The binder covers a surface where a helix runs alongside several strands on its target, a DUF4440 domain-containing protein. Hydrophobic side chains mix there with charged and polar ones. The binder is an antibody Fv with a heavy chain (HC) and a light chain (LC), each numbered sequentially. All structures and binding outcomes here are computed predictions, not laboratory measurements.

Target: MKKLYNTLLFFCFSLGIITAQEKLSDINKSEILEVFNQQELAWNRGDIPAFMEGYWKSEDLAFSGSSGAVFGWEATKERYLKSYPDTTAMGKLTFEVIKLQQVKDGVAQMIGSFYLKRTIGDLSGYFTLVWRKFDGQWVIISDHTSSAN

Starting design: VH: DVQLQESGPSLVKPSQTLSLTCSVTGDSITSGEWSWIRKFPGNRLEYMGYVDSGGDTYYNPSLKSRISITRDTSKNQYYLDLNSVTTEDTATYYCANPTFGYWGQGTLVTVSA VL: DIVLTQSPATLSVTPGNSVSLSCRASQSVDFQLHWYQQKSHESPRLLIKFIMFLMSGIPSRFSGSGSGTDFTLSINSVETEDFGMYFCQQRDMLPYTFGGGTKLEIK

## Candidate 1

If we swap in LC D30Y + LC F50N, does the binder hold the target any differently?

Prediction: Yes, it loses hold. LC D30 forms a salt bridge with target K29, while LC F50 rests against target E96 and V97. The candidate cannot be placed reliably, and either the lost charge or the lost ring could be responsible. We keep the starting design.

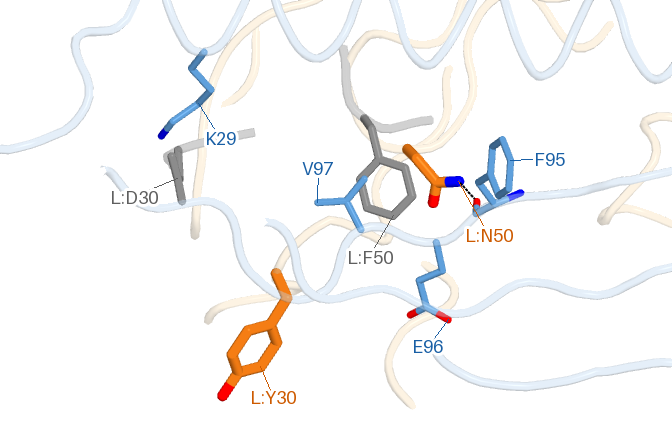
LC D30Y + LC F50N near target K29, F95, E96 and V97, with old side chains gray, new ones orange and target residues blue. The close-ups each come from a single predicted structure, whose polar contacts are dashed; the text goes by what most predictions agree on, which may be fewer bonds.

## Candidate 2

Gain, loss or no change from HC T99V + LC L54Q?

Prediction: Gain. HC V99 trades a hydroxyl for a methyl and still meets target E96. LC Q54 grazes target N37 and L41, where leucine grazed N37 and E40.

Elsewhere, HC F100 settles against target T94 and Y115, and LC S56 hydrogen-bonds to target K92, although LC K49 loses its salt bridge to target E96. The new contacts may explain the gain, but neither swap can be credited alone. Both carry forward.

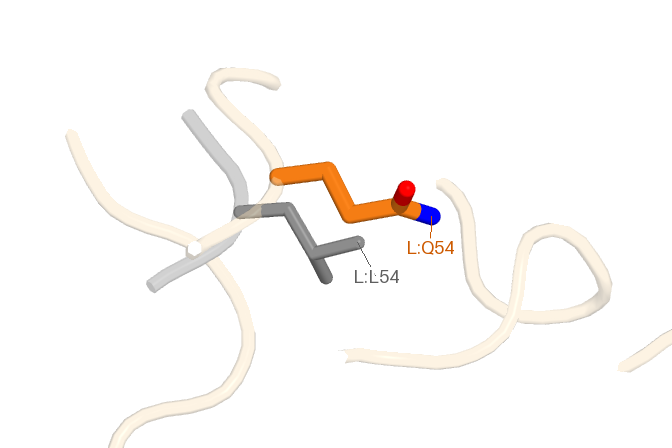
LC L54Q, with no target residue near enough to draw.

## Candidate 3

Is HC F100S a stronger binder than the best design so far?

Prediction: No, much weaker. The phenylalanine lies against target T94 and Y115. Serine is probably too short to cover them, though the candidate has no dependable pose to confirm this. HC F100 stays.

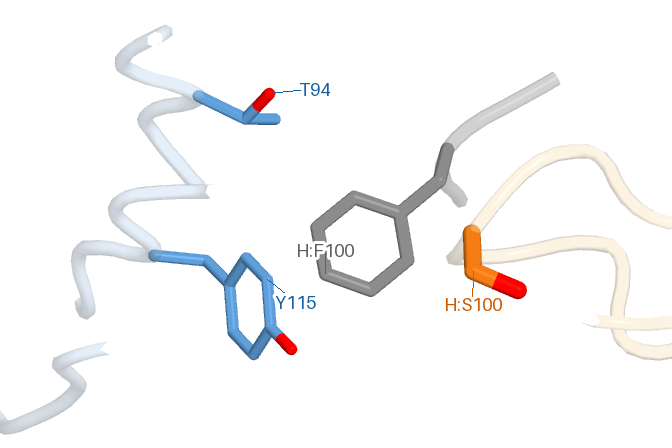
HC F100S beside target T94 and Y115.

## Candidate 4

Does LC S56G change the binder's hold?

Prediction: Not really; it is about the same. Without the hydroxyl, the hydrogen bond to target K92 disappears, while LC R91 gains a salt bridge to target E96. The bond may be dispensable, or the bridge may compensate. We retain serine.

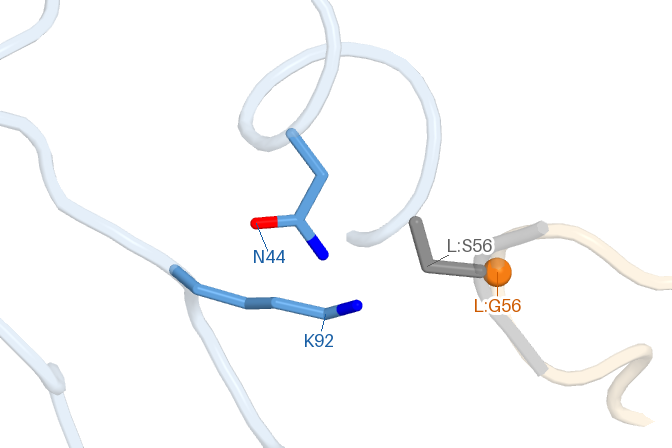
LC S56G near target N44 and K92.

## Candidate 5

Do HC F100R + LC M52I bring a gain, a loss or no change?

Prediction: A large gain. HC R100 leaves target T94 but stays against Y115, whose ring can suit arginine's long, flat-ended side chain. LC I52 keeps methionine's packing with target L33 and E34 while giving up its contacts with N37.

New packing joins HC D27 to target Y115, LC F50 to target L33, and LC F53 to target E40. LC F53 leaves target L33, and LC S56 loses its bond to target K92. The overall fit may improve, but we cannot separate the swaps' effects. Both carry forward.

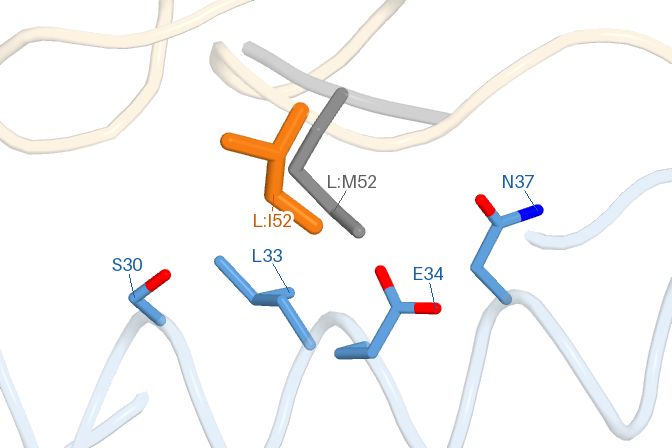
LC M52I beside target S30, L33, E34 and N37.

## Candidate 6

Does HC R100Y + HC Y102F bind more strongly than the best design so far?

Prediction: No, more weakly. Both positions still touch target Y115, and HC Y100 adds packing with target T94 and a hydrogen bond to S113. However, HC V2 leaves target K117, and HC D27 loses its hydrogen bond to target Y115 while escaping the like charge of D122. The losses may outweigh the gains. Neither swap is kept.

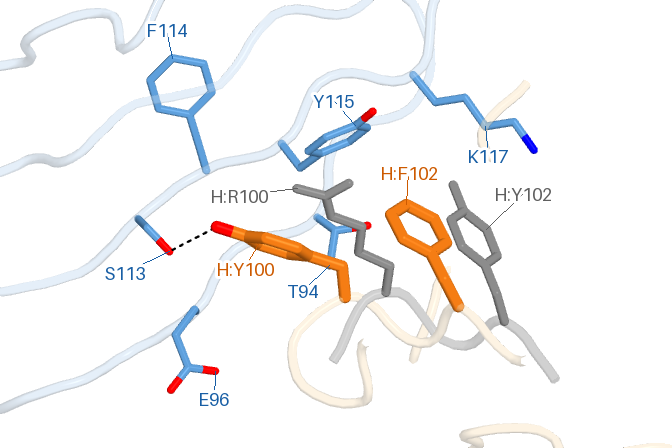
HC R100Y + HC Y102F among target T94, E96, S113, F114, Y115 and K117.

## Candidate 7

If we swap in LC F31L, does the grip change?

Prediction: Yes, it loosens. The ring spans target L33, V97, K99 and L100, whereas leucine reaches only K29 and L100. LC I52 picks up target S30, but packing is lost between HC D27 and target Y115, and between LC F50 and target L33. This largely hydrophobic patch seems to prefer a broad side chain, and LC F31 stays.

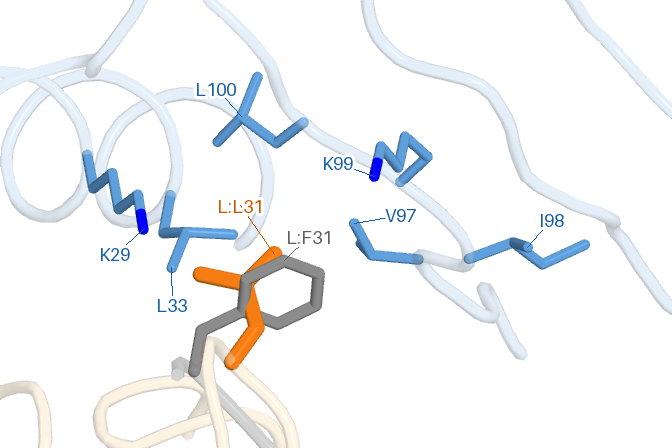
LC F31L among target K29, L33, V97, I98, K99 and L100.

## Candidate 8

Gain, loss or no change from LC F31N + LC F53L?

Prediction: A large loss. LC F31 covers the patch around target L100, and LC F53 meets target F36, N37, E40 and F95. No trustworthy pose emerges, but removing both rings plausibly strips away much of the nonpolar contact. We discard the pair.

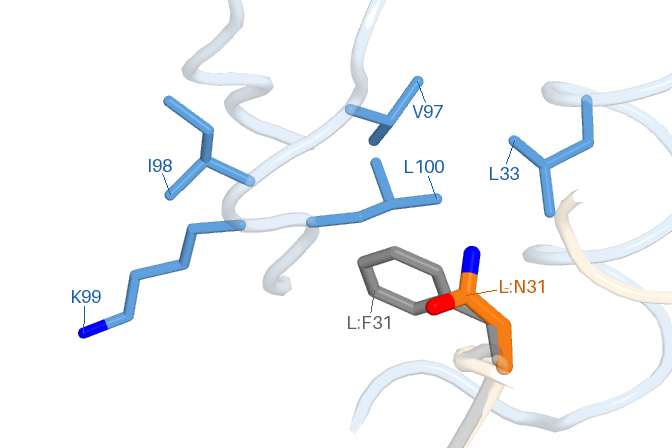
LC F31N laid onto the earlier design's pose, near target L33, V97, I98, K99 and L100.

## Candidate 9

Is LC M55L a stronger binder than the best design so far?

Prediction: Yes, stronger. Methionine only brushes target L41, and leucine brushes E40 and L41. Meanwhile, LC F53 regains target L33, and LC S56 loses a hydrogen bond to target N44. With so little direct contact, leucine may help by settling its loop. It carries forward.

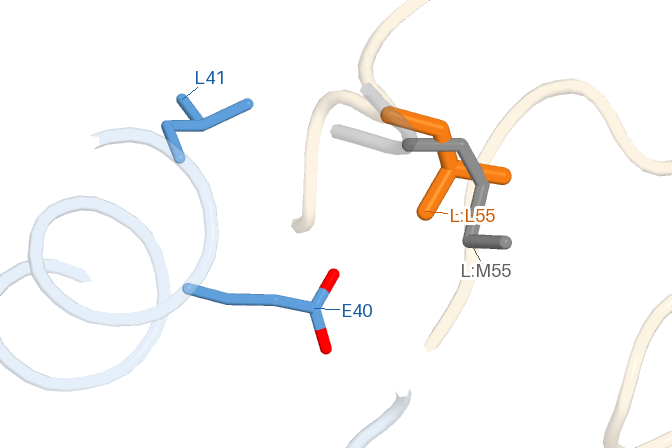
LC M55L beside target E40 and L41.

## Candidate 10

Does the binder hold on any differently with LC L55K?

Prediction: Yes, far less well. Leucine's light contact with target E40 and L41 vanishes, and lysine forms no steady salt bridge with E40. LC S56 recovers its bond to target N44. The contacts hardly explain so large a drop, though a charge may be poorly tolerated here. Leucine stays.

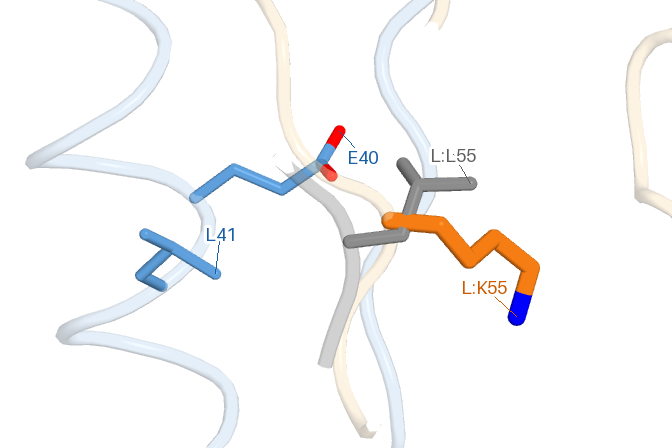
LC L55K beside target E40 and L41.

## Candidate 11

Is LC F31L + LC K49E a gain, a loss or no change?

Prediction: A large loss. Besides removing the LC F31 ring again, this reverses the charge of LC K49, which pairs with target E40 and hydrogen-bonds to the backbone of target F95. Glutamate cannot donate that bond and would probably repel E40, although the candidate's pose is uncertain. Neither swap is kept.

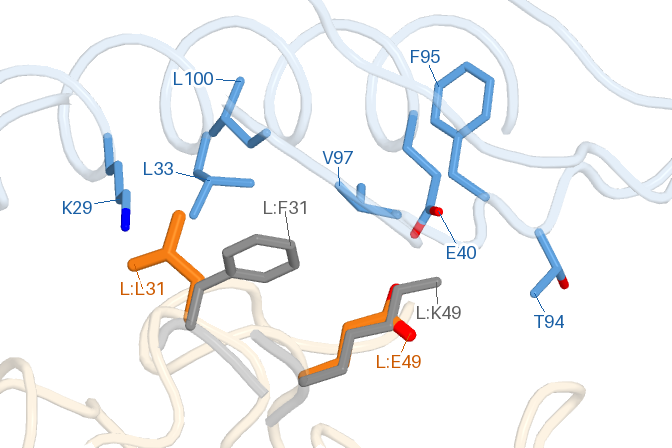
LC F31L + LC K49E laid onto the earlier design's pose, near target K29, L33, E40, T94, F95, V97 and L100.

## Candidate 12

Does LC D30S bind more strongly than the best design so far?

Prediction: No, more weakly. The salt bridge to target K29 becomes a hydrogen bond. A neutral hydroxyl seems a poorer partner for this lysine than a carboxylate. Aspartate stays.

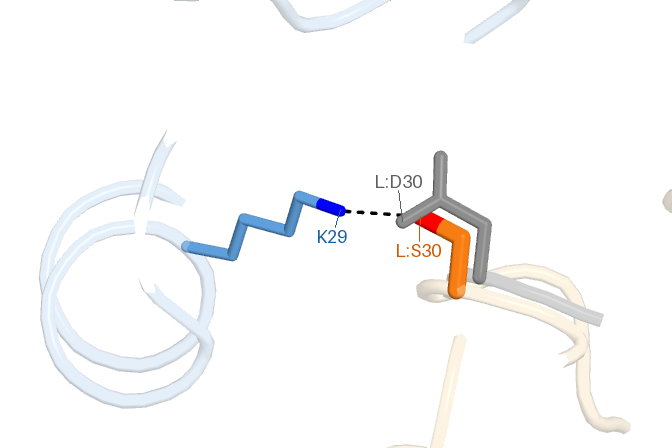
LC D30S beside target K29.

## Candidate 13

If we swap in HC D27S, does the hold change?

Prediction: Yes, it improves. Aspartate hydrogen-bonds to target Y115 but sits close to the negatively charged target D122. Serine preserves the bond without the charge, which likely relieves repulsion. The same substitution can thus help or hurt depending on the charge opposite it. HC S27 carries forward.

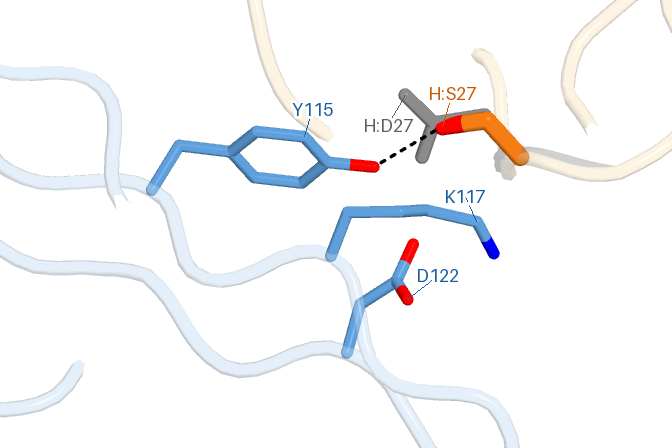
HC D27S near target Y115, K117 and D122.

## Candidate 14

Gain, loss or no change from LC F53I?

Prediction: A large loss. Isoleucine keeps target L33 and N37 but exchanges F36 for F95, and LC Q54 loses its backbone hydrogen bond to target N37. A branched side chain apparently cannot match the flat ring against this helix. Phenylalanine stays.

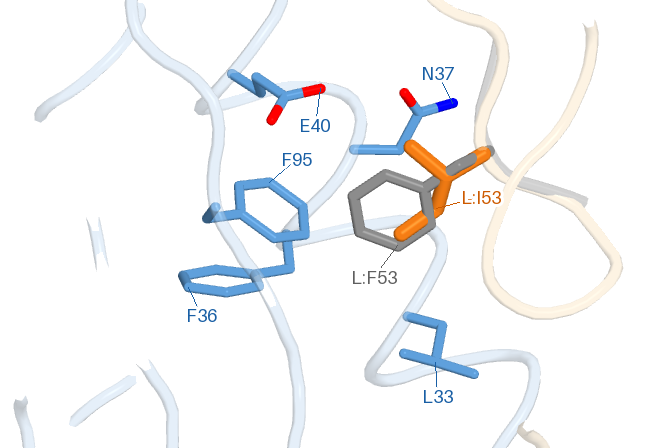
LC F53I among target L33, F36, N37, E40 and F95.

## Candidate 15

Is LC Q54N a stronger binder than the best design so far?

Prediction: No, weaker. The backbone hydrogen bond to target N37 gives way to glancing contact with N37 and L41. Shortening the side chain by one carbon may shift the loop. Glutamine stays.

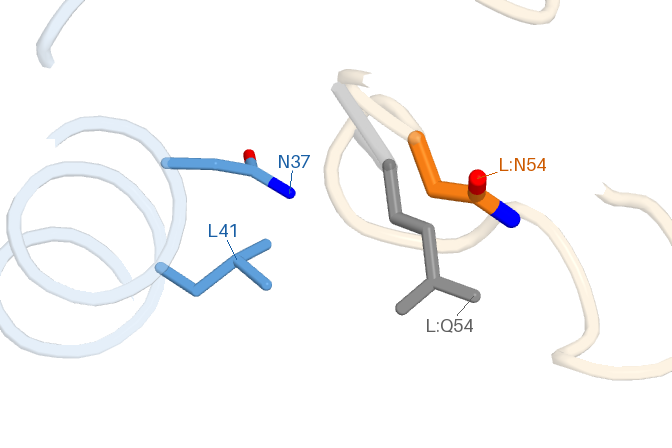
LC Q54N near target N37 and L41.

## Candidate 16

Do HC S31G + HC Y102F alter the binder's hold?

Prediction: Yes, it weakens. Glycine loses serine's hydrogen bond to target S124, while HC F102 lies against target Y115 as tyrosine does. The missing bond is a plausible cause, but HC Y102F is never tested alone and may contribute. We keep neither.

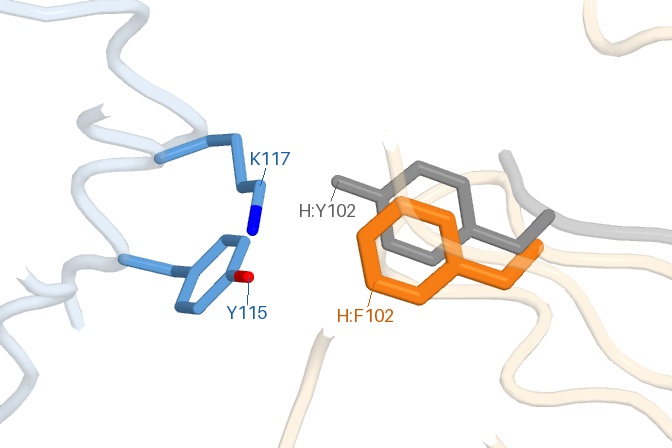
HC Y102F beside target Y115 and K117.

## What the target wants

The best design overall is candidate 13, predicted to bind far better than the start, with a confidently modelled interface. It carries HC D27S + HC T99V + HC F100R + LC M52I + LC L54Q + LC M55L.

Final design: VH: DVQLQESGPSLVKPSQTLSLTCSVTGSSITSGEWSWIRKFPGNRLEYMGYVDSGGDTYYNPSLKSRISITRDTSKNQYYLDLNSVTTEDTATYYCANPVRGYWGQGTLVTVSA VL: DIVLTQSPATLSVTPGNSVSLSCRASQSVDFQLHWYQQKSHESPRLLIKFIIFQLSGIPSRFSGSGSGTDFTLSINSVETEDFGMYFCQQRDMLPYTFGGGTKLEIK

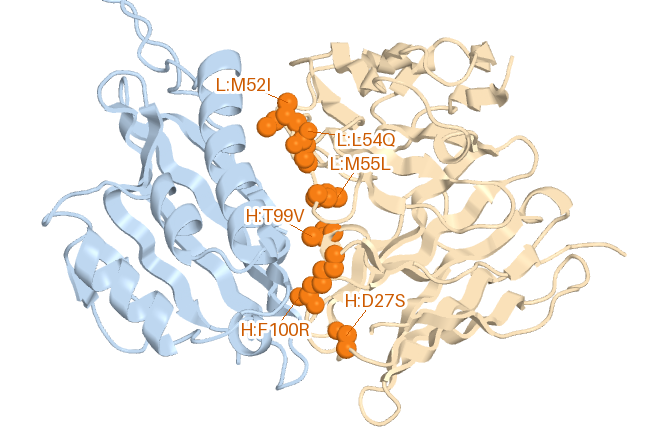
The final complex, with the target pale blue, the binder pale orange and side chains that differ from the start as orange spheres.

The predictions favor aromatic rings at LC 31, over target L33, V97 and L100, and at LC 53, against target L33, F36 and N37. Nearby, they favor glutamine at LC 54 and leucine at LC 55. LC F50, LC I52 and HC V99 add packing, though their support comes only from paired swaps.

Around this core, they favor matched charges: aspartate at LC 30 facing target K29, probably lysine at LC 49 facing target E40, and a neutral hydrogen-bonding residue at HC 27 near target D122. Target Y115 appears to want a large side chain at HC 100, with arginine there and tyrosine at HC 102 in the best combination. The hydroxyl of HC S31 may also be worth keeping for target S124.

The predictions argue against replacing the interface rings with smaller side chains, putting lysine at LC 55, or setting an acidic residue beside an acidic patch of the target.